# A nanobody against a DsrE/DsrF/TusD family protein

The surface this nanobody covers combines strand residues, a short loop and a helix bearing tryptophans and acidic side chains. It belongs to a DsrE/DsrF/TusD sulfur relay family protein from Undibacterium umbellatum.

Target sequence: MNALFILNAAPYGSELTYNGLRLAAALAKRQHNHVRVYLMGDAVNTANAHQKQLANHANLLPLLQELMGDVSGQVAACGSCMDVRGLQAEDMLGGIHRGTLEELADWSEWADKFMVF

Starting nanobody: QVQLQESGGGLVQAGGSLRLSCAASGHTKSLAAMGWFRQAPGKEREFVGAISRYTGTTSYADSVKDRFTISRDNAKNTVYLEMNNLKPEDTAVYYCAAFRGNKPEDTDDDDQIYWGQGTQVTVSS

The two are predicted to dock like this:
């Protein structure tokens, strides 16, 4: 089953992106499941490689890293969303690429199911 | 709906080099990665390596790490395998693969992997 996760919510102050990533990781562990994650809006901040782990605070970066475990890893960040937030490619976790709306449309056609958080 | 055309196989002496090419055509826009498998006589098909179409990130089997290099030309939908310091144990049919999924080791998922016809590589001592 091909699943697309479109994540919009900020990584902190809301549980939406966290819960989206948890479900994506759980689905990706099942045989014959293939998962892609597209980060939009404030969710692009989830992929900032400069995040620091604070005591007693969640860091969602390990969940993203789990989803990018192979060469077919499929986490993209909306390029215009990065631009308006001052995020450049070198600020992002390795293995995440700058995505376009055309790519999101291609991924939406690839998906058997997609979910928006 | 994706067609793969391989080229560049042949006979080479041990210690030599060979470059394989694989061109993809058809519905290529949703492919996540391309790569190579090989099958020696009497053995199962094994993963050689792959490259992400999005990031250029590569992965290799331990047995070929440091000797083989995968590269890509996204404009031509083509992947290359540069094989150096070839050994007799590298003798196999080499298959190009194109992946819709993110699990290149899961070869039983037929709708997620497209296969080329294979090209013979023979390394003589």
């Amino acid at each position: 089953m091909n699943a697309l996760f479109i994540l919009n919510a900020a990584p902190y102050g809301s549980e939406l992106t966290y819960n989206g990533l948890r479900l994506a990781a759980a689905l990706a562990k099942r045989q014959h499941n293939h998962v892609r994650v597209y980060l939009m809006g404030d969710a692009v901040n989830t992929a900032n490689a400069h995040q620091k782990q604070l005591a007693n605070h969640a860091n969602l970066l390990p969940l993203l890293q789990e989803l990018m475990g192979d060469v077919s890893g499929q986490v993209a960040a909306c390029g215009s969303c990065m631009d308006v937030r001052g995020l450049q490619a070198e600020d992002m976790l390795g293995g995440i690429h700058r995505g376009t709306l055309e790519e999101l449309a291609d991924w939406s056609e690839w998906a058997d199911k997609f979910m928006v958080f | 709906q994706v067609q793969l055309q391989e080229s560049g196989g042949g006979l080479v002496q041990a210690g030599g080099s060979l470059r394989l090419s694989c061109a993809a055509s058809g519905h290529t826009k949703s492919l996540a990665a391309m790569g190579w498998f090989r099958q020696a006589p009497g053995k199962e098909r094994e993963f050689v390596g792959a490259i992400s179409r999005y990031t250029g990130t590569t992965s290799y089997a331990d047995s070929v790490k440091d000797r083989f290099t995968i590269s890509r030309d996204n404009a031509k939908n083509t992947v290359y395998l540069e094989m150096n310091n070839l050994k007799p144990e590298d003798t196999a049919v080499y298959y190009c693969a194109a992946f819709r999924g993110n699990k290149p080791e899961d070869t039983d998922d037929d709708d997620q992997i497209y296969w080329g016809q294979g090209t013979q590589v023979t390394v003589s001592s």

All structures and binding effects described here are computed rather than measured. Residues are numbered sequentially along each chain, without an antibody numbering scheme. Each trial alters the parent sequence, meaning the best design so far, and is judged against it. Substitutions are always in the binder.

## 1. G101D and N102M

In CDR3, the backbones of G101 and N102 hydrogen-bond to target S72. N102 also bonds to target H34 and V35 and rests against Q74.

The predicted effect on binding is strongly unfavorable. The variant has no reliable placement on the target, so its contacts are unknown. The loop may need the small size or flexibility of glycine, but the two substitutions cannot be separated.

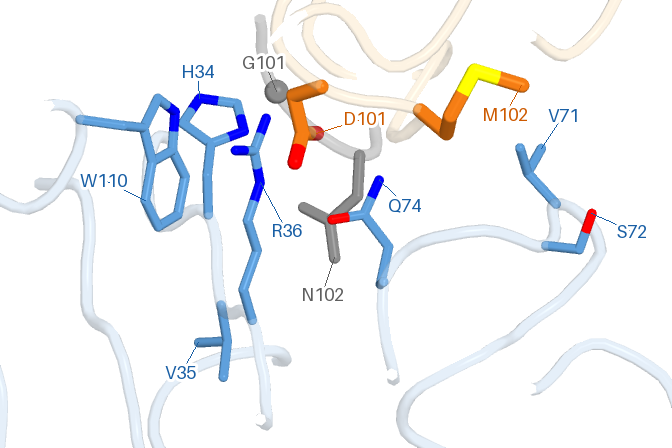
G101D and N102M near target H34, R36, S72 and Q74, with old side chains gray, new ones orange and target residues blue. Throughout, dashed lines are the polar contacts of just the one model drawn; a bond that most other predictions lack is treated as absent in the text.

## 2. K29L and K103R

K29 in CDR1 only grazes target D106. K103 in CDR3 hydrogen-bonds to the target backbone at A28, R30 and N33 and lies against H34.

Introducing this pair is predicted to lower binding. No dependable bound structure emerges. Arginine keeps the charge, but in this version of the loop its flat guanidinium group may fit the backbone carbonyls less well than lysine's compact tip. Removing a positive charge near the acidic helix could also contribute.

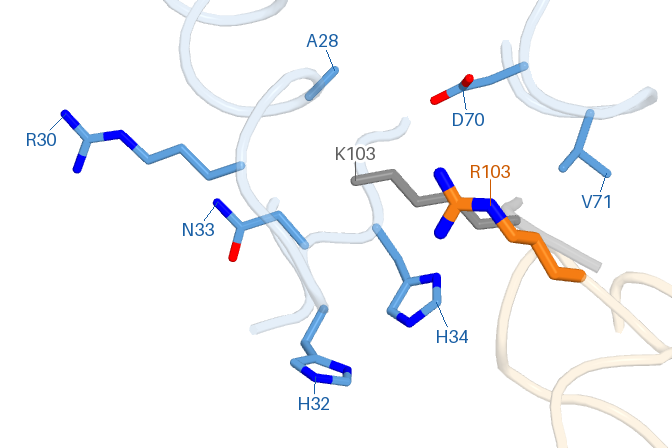
K103R with target A28, R30, N33 and H34.

## 3. G101P and N102F

G101 and N102 hold the CDR3 backbone against target S72, with N102 also reaching H34, V35 and Q74.

With these substitutions, the binder ends up binding far worse in the prediction. Its position on the target is uncertain. Proline restricts the backbone and removes an amide hydrogen, which could disrupt the loop regardless of what phenylalanine contributes.

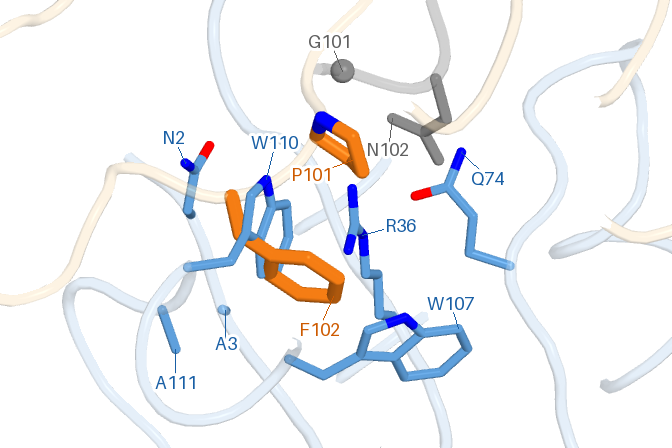
G101P and N102F, laid onto the parent's pose, near target R36, Q74, W107 and W110.

## 4. A50K and Q112L

A50 in CDR2 makes marginal contact with target V71. Q112 in CDR3 hydrogen-bonds to target N2 and sits against H34.

The computed effect is strongly unfavorable, and no trustworthy contacts can be assigned. Leucine cannot form glutamine's side-chain hydrogen bond, while lysine puts length and charge where only a methyl group stood. Either could account for the loss.

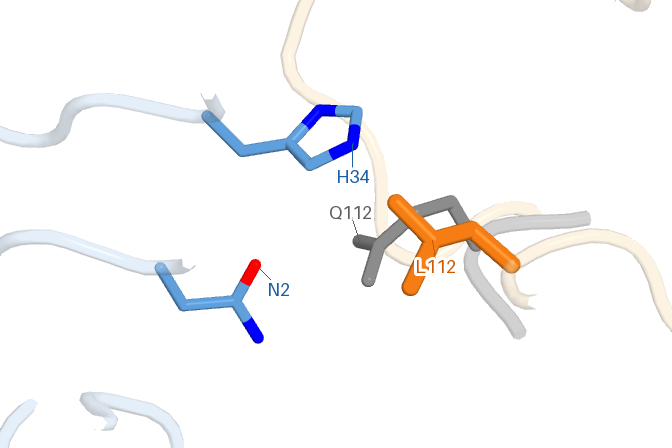
Q112L beside target N2 and H34.

## 5. S30R and S52D

S30 in CDR1 lies against target W110 and bonds through its backbone to R36. S52 in CDR2 hydrogen-bonds to the backbone of target V71.

Introducing both charges is expected to lower binding sharply. The model finds no convincing way to seat the variant. Aspartate cannot normally donate a hydrogen bond as serine does, so it may be a poor partner for the target backbone, although a cost from arginine remains possible.

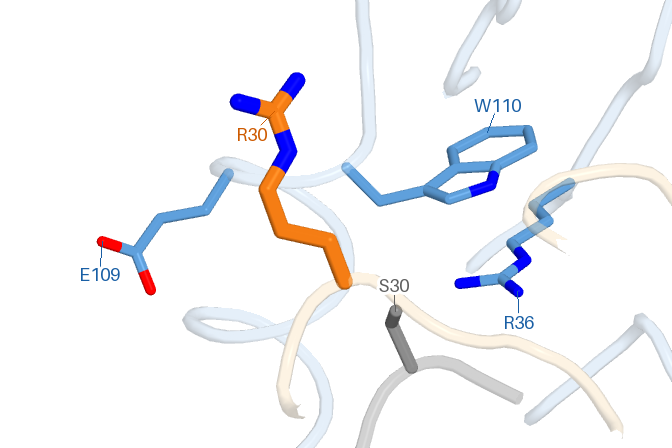
S30R near target R36, E109 and W110.

## 6. N102D and D108H

N102 contacts target H34, V35, S72 and Q74, whereas D108, further along CDR3, merely brushes target H32.

As for this pair, the binder ends up with weaker predicted binding. D102 still contacts target H34, S72 and Q74 but loses the bond to the V35 backbone. Binder P104 gains contact with target V71, while K103 loses its bonds to target A28, R30 and N33. Replacing an amide with a carboxylate probably removes a donor and shifts the neighboring lysine. H108 remains peripheral, though its effect is not isolated.

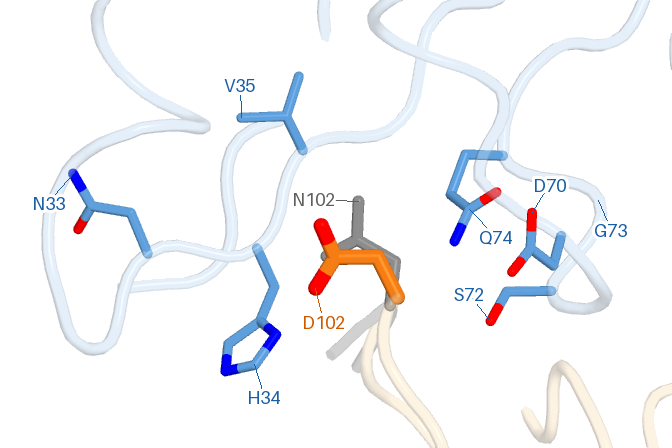
N102D among target H34, V35, S72 and Q74.

## 7. T58S and K103T

T58 in CDR2 is just within reach of target V71. K103 extends past target H34 to the backbone of A28, R30 and N33.

The modelled effect is unfavorable, and the bound arrangement is unresolved. Threonine is short and uncharged, so it plausibly cannot reach lysine's partners. The methyl group lost at position 58 may also matter.

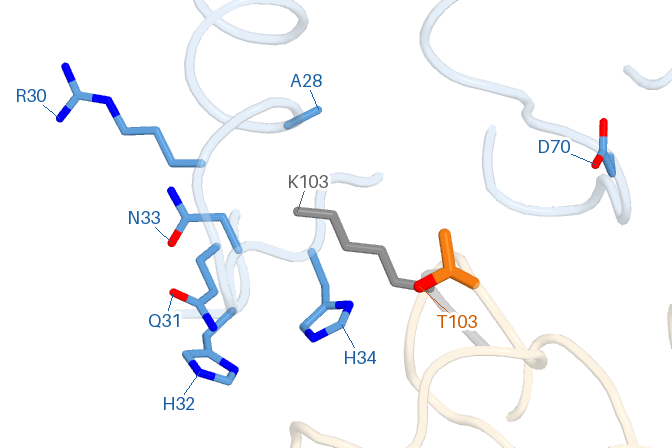
K103T with target A28, R30, N33 and H34.

## 8. S30W and N102L

The parent sequence is still the starting design. S30 touches target R36 and W110, and N102 hydrogen-bonds to target H34, V35 and S72.

Introducing these substitutions is predicted to raise binding, and the variant becomes the parent sequence. W30 rests on target E109, and L102 lies along S72, G73 and Q74. Elsewhere, binder K29 gains a salt bridge to target E109, Y54 a hydrogen bond to target R36, and T55 one to the backbone of target S72. Binder T55, K103 and D106 lose contacts with target G95, R30 and H32, respectively.

Broader nonpolar packing and the new polar contacts appear to outweigh the lost bonds. The credit belongs to the pair.

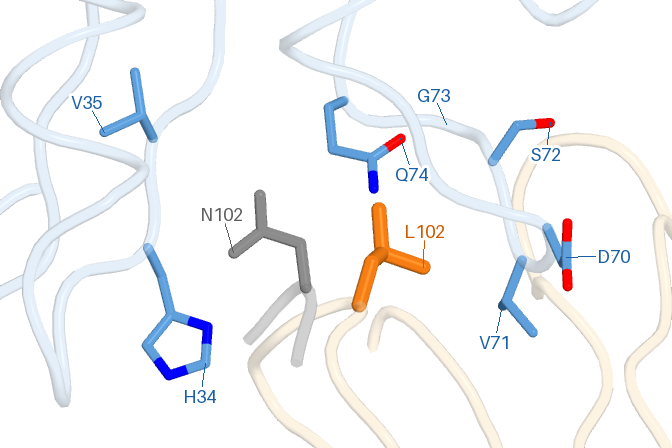
N102L beside target H34, S72, G73 and Q74.

## 9. T55I and G101D

In the new parent sequence, T55 in CDR2 hydrogen-bonds to both the backbone and side chain of target S72 and leans on H97. G101 now only skims target H34.

Here the binder ends up with much weaker computed binding and no well-defined position. Isoleucine lacks the hydroxyl that engages S72, a likely cost. G101D also appears in the large loss of trial 1, which casts suspicion on it too.

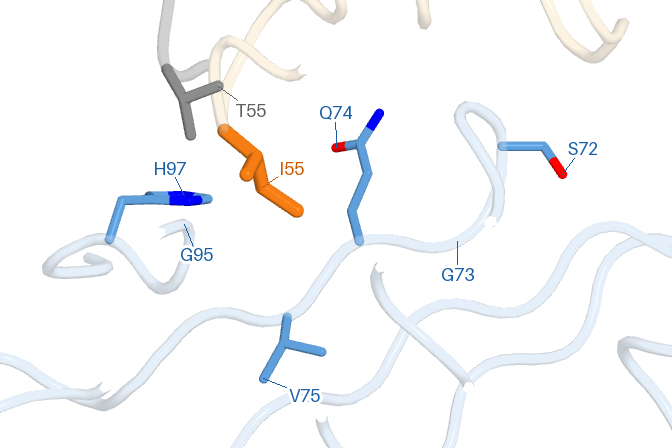
T55I near target S72, G95 and H97.

## 10. S52Y and K103Y

S52 now hydrogen-bonds to the backbone of target S72. K103 bonds to the target backbone at A28 and N33 and touches H34.

The two tyrosines are predicted to be strongly unfavorable. Their contacts cannot be read with confidence. A ring at position 52 may crowd the target loop, and one at 103 gives up a flexible cation suited to backbone carbonyls.

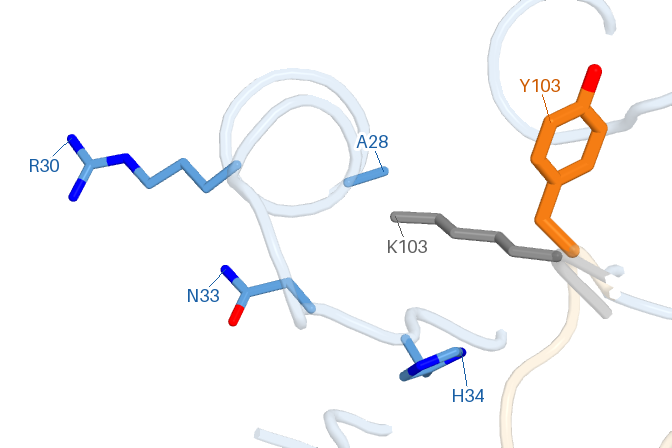
K103Y, laid onto the parent's pose, with target A28, R30, N33 and H34.

## 11. A32P and G101M

A32 in CDR1 and G101 in CDR3 make only glancing contact with target R36 and H34, respectively.

Introducing this pair is expected to lower binding greatly. No credible complex results, and the sparse original contacts do not explain the loss. These small residues may matter mainly for the loop shapes they permit.

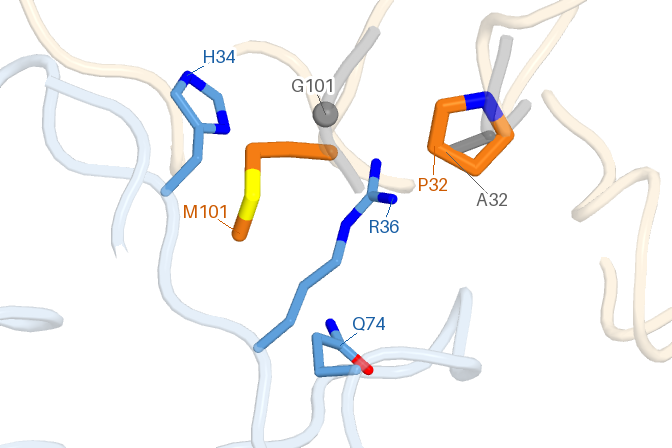
A32P and G101M, laid onto the parent's pose, near target H34, R36 and Q74.

## 12. S59W and Q112H

S59 in CDR2 lies at the fringe of target D70 and V71. Q112 hydrogen-bonds to target N2 and meets H34.

With these changes, the binder ends up binding far worse in the model, and its placement is doubtful. Tryptophan may be too large beside the target loop, or histidine may fail to reproduce glutamine's reach and geometry.

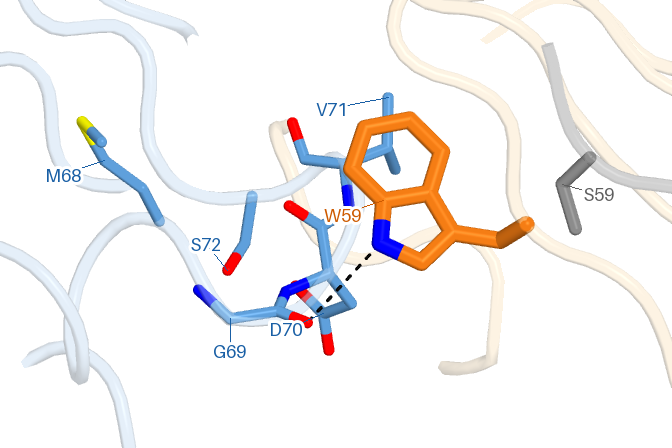
S59W beside the target loop from M68 to S72.

## 13. S52T and D108W

S52 bonds to the backbone of target S72, while D108 lightly contacts target Q31 and H32.

The computed effect is strongly unfavorable, with no reliable structure to inspect. Threonine keeps the hydroxyl, but its extra methyl group may not fit so close to the target. Large losses also accompany aspartate and tyrosine here, suggesting a need for serine, although D108W could be responsible in this case.

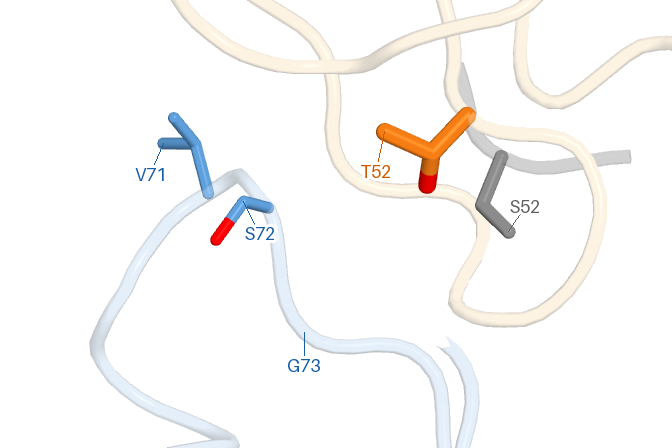
S52T with target V71, S72 and G73.

## 14. L102F and K103R

L102 lies along target S72, G73 and Q74. K103 contacts target H34 and the backbone of A28 and N33.

Introducing the pair is predicted to raise binding, and both substitutions enter the parent sequence. F102 extends its packing to target V71 and forms backbone-to-backbone hydrogen bonds with D70 and V71. R103 changes partners, bonding to the backbone of target M68 and resting on G69. Binder P104 and E105 gain contacts with target D70, although T57 loses its bond there, and the backbone of W30 bonds to target R36.

CDR3 appears to settle along the target loop. Both new residues occur in earlier losses, R103 with K29L and F102 with G101P, so their value probably depends on the surrounding sequence.

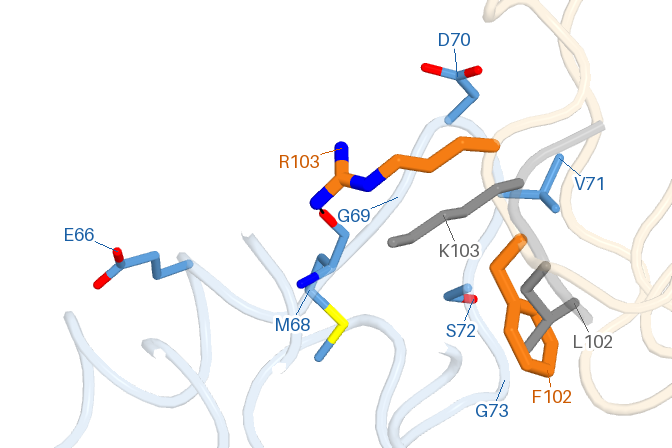
L102F and K103R along target M68, G69, D70, V71 and S72.

## 15. S59V and Q112H

S59 remains at the edge of target D70 and V71. Q112 lies against target H34.

As for these substitutions, the binder ends up with far weaker predicted binding, and the parent sequence is kept. The new contacts are uncertain. Q112H is shared with trial 12 and may fit poorly against H34, but both trials also replace S59 with a larger, nonpolar residue.

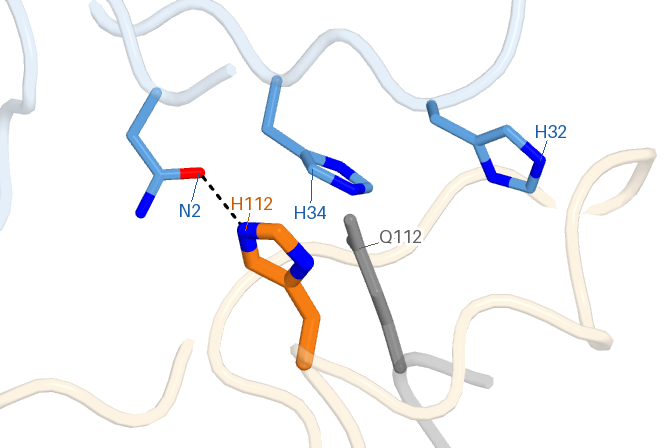
Q112H near target N2, H32 and H34.

## The resulting design

The best design is that of trial 14. It carries S30W, N102F and K103R relative to the start, its predicted binding is far better, and its interface is modelled with confidence.

Final sequence: QVQLQESGGGLVQAGGSLRLSCAASGHTKWLAAMGWFRQAPGKEREFVGAISRYTGTTSYADSVKDRFTISRDNAKNTVYLEMNNLKPEDTAVYYCAAFRGFRPEDTDDDDQIYWGQGTQVTVSS

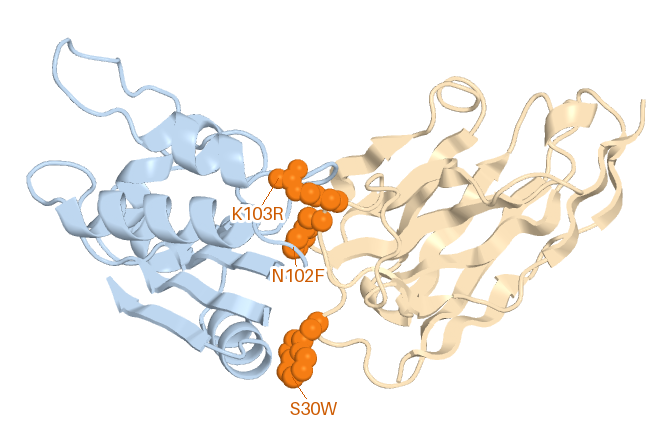
The final complex, with the target pale blue, the binder pale orange and the side chains that differ from the start as orange spheres.

## What this target wants from a binder

The predictions favor holding the target segment from M68 to Q74 with both CDR2 and CDR3, often through its backbone. In CDR3 they favor a large nonpolar residue at 102, best as phenylalanine paired with arginine at 103, with P104 and the E105 backbone meeting target D70. In CDR2, the small hydroxyl side chains of S52, T55 and T57 converge on target S72.

At the target helix, the favored design uses aromatic surface and complementary charge. Binder W30 covers target E109 and W110, Y54 hydrogen-bonds to target R36 and W107, and K29 forms salt bridges with target D106 and E109.

The predictions argue for keeping glycine at 101, serine at 52 and 59, and glutamine at 112, since every replacement tried there accompanies a large loss. They also disfavor variants with aspartate at 102, or threonine or tyrosine at 103. Because every trial changes two residues, these preferences are inferences about combinations, and a residue that fails with one partner may be favored with another.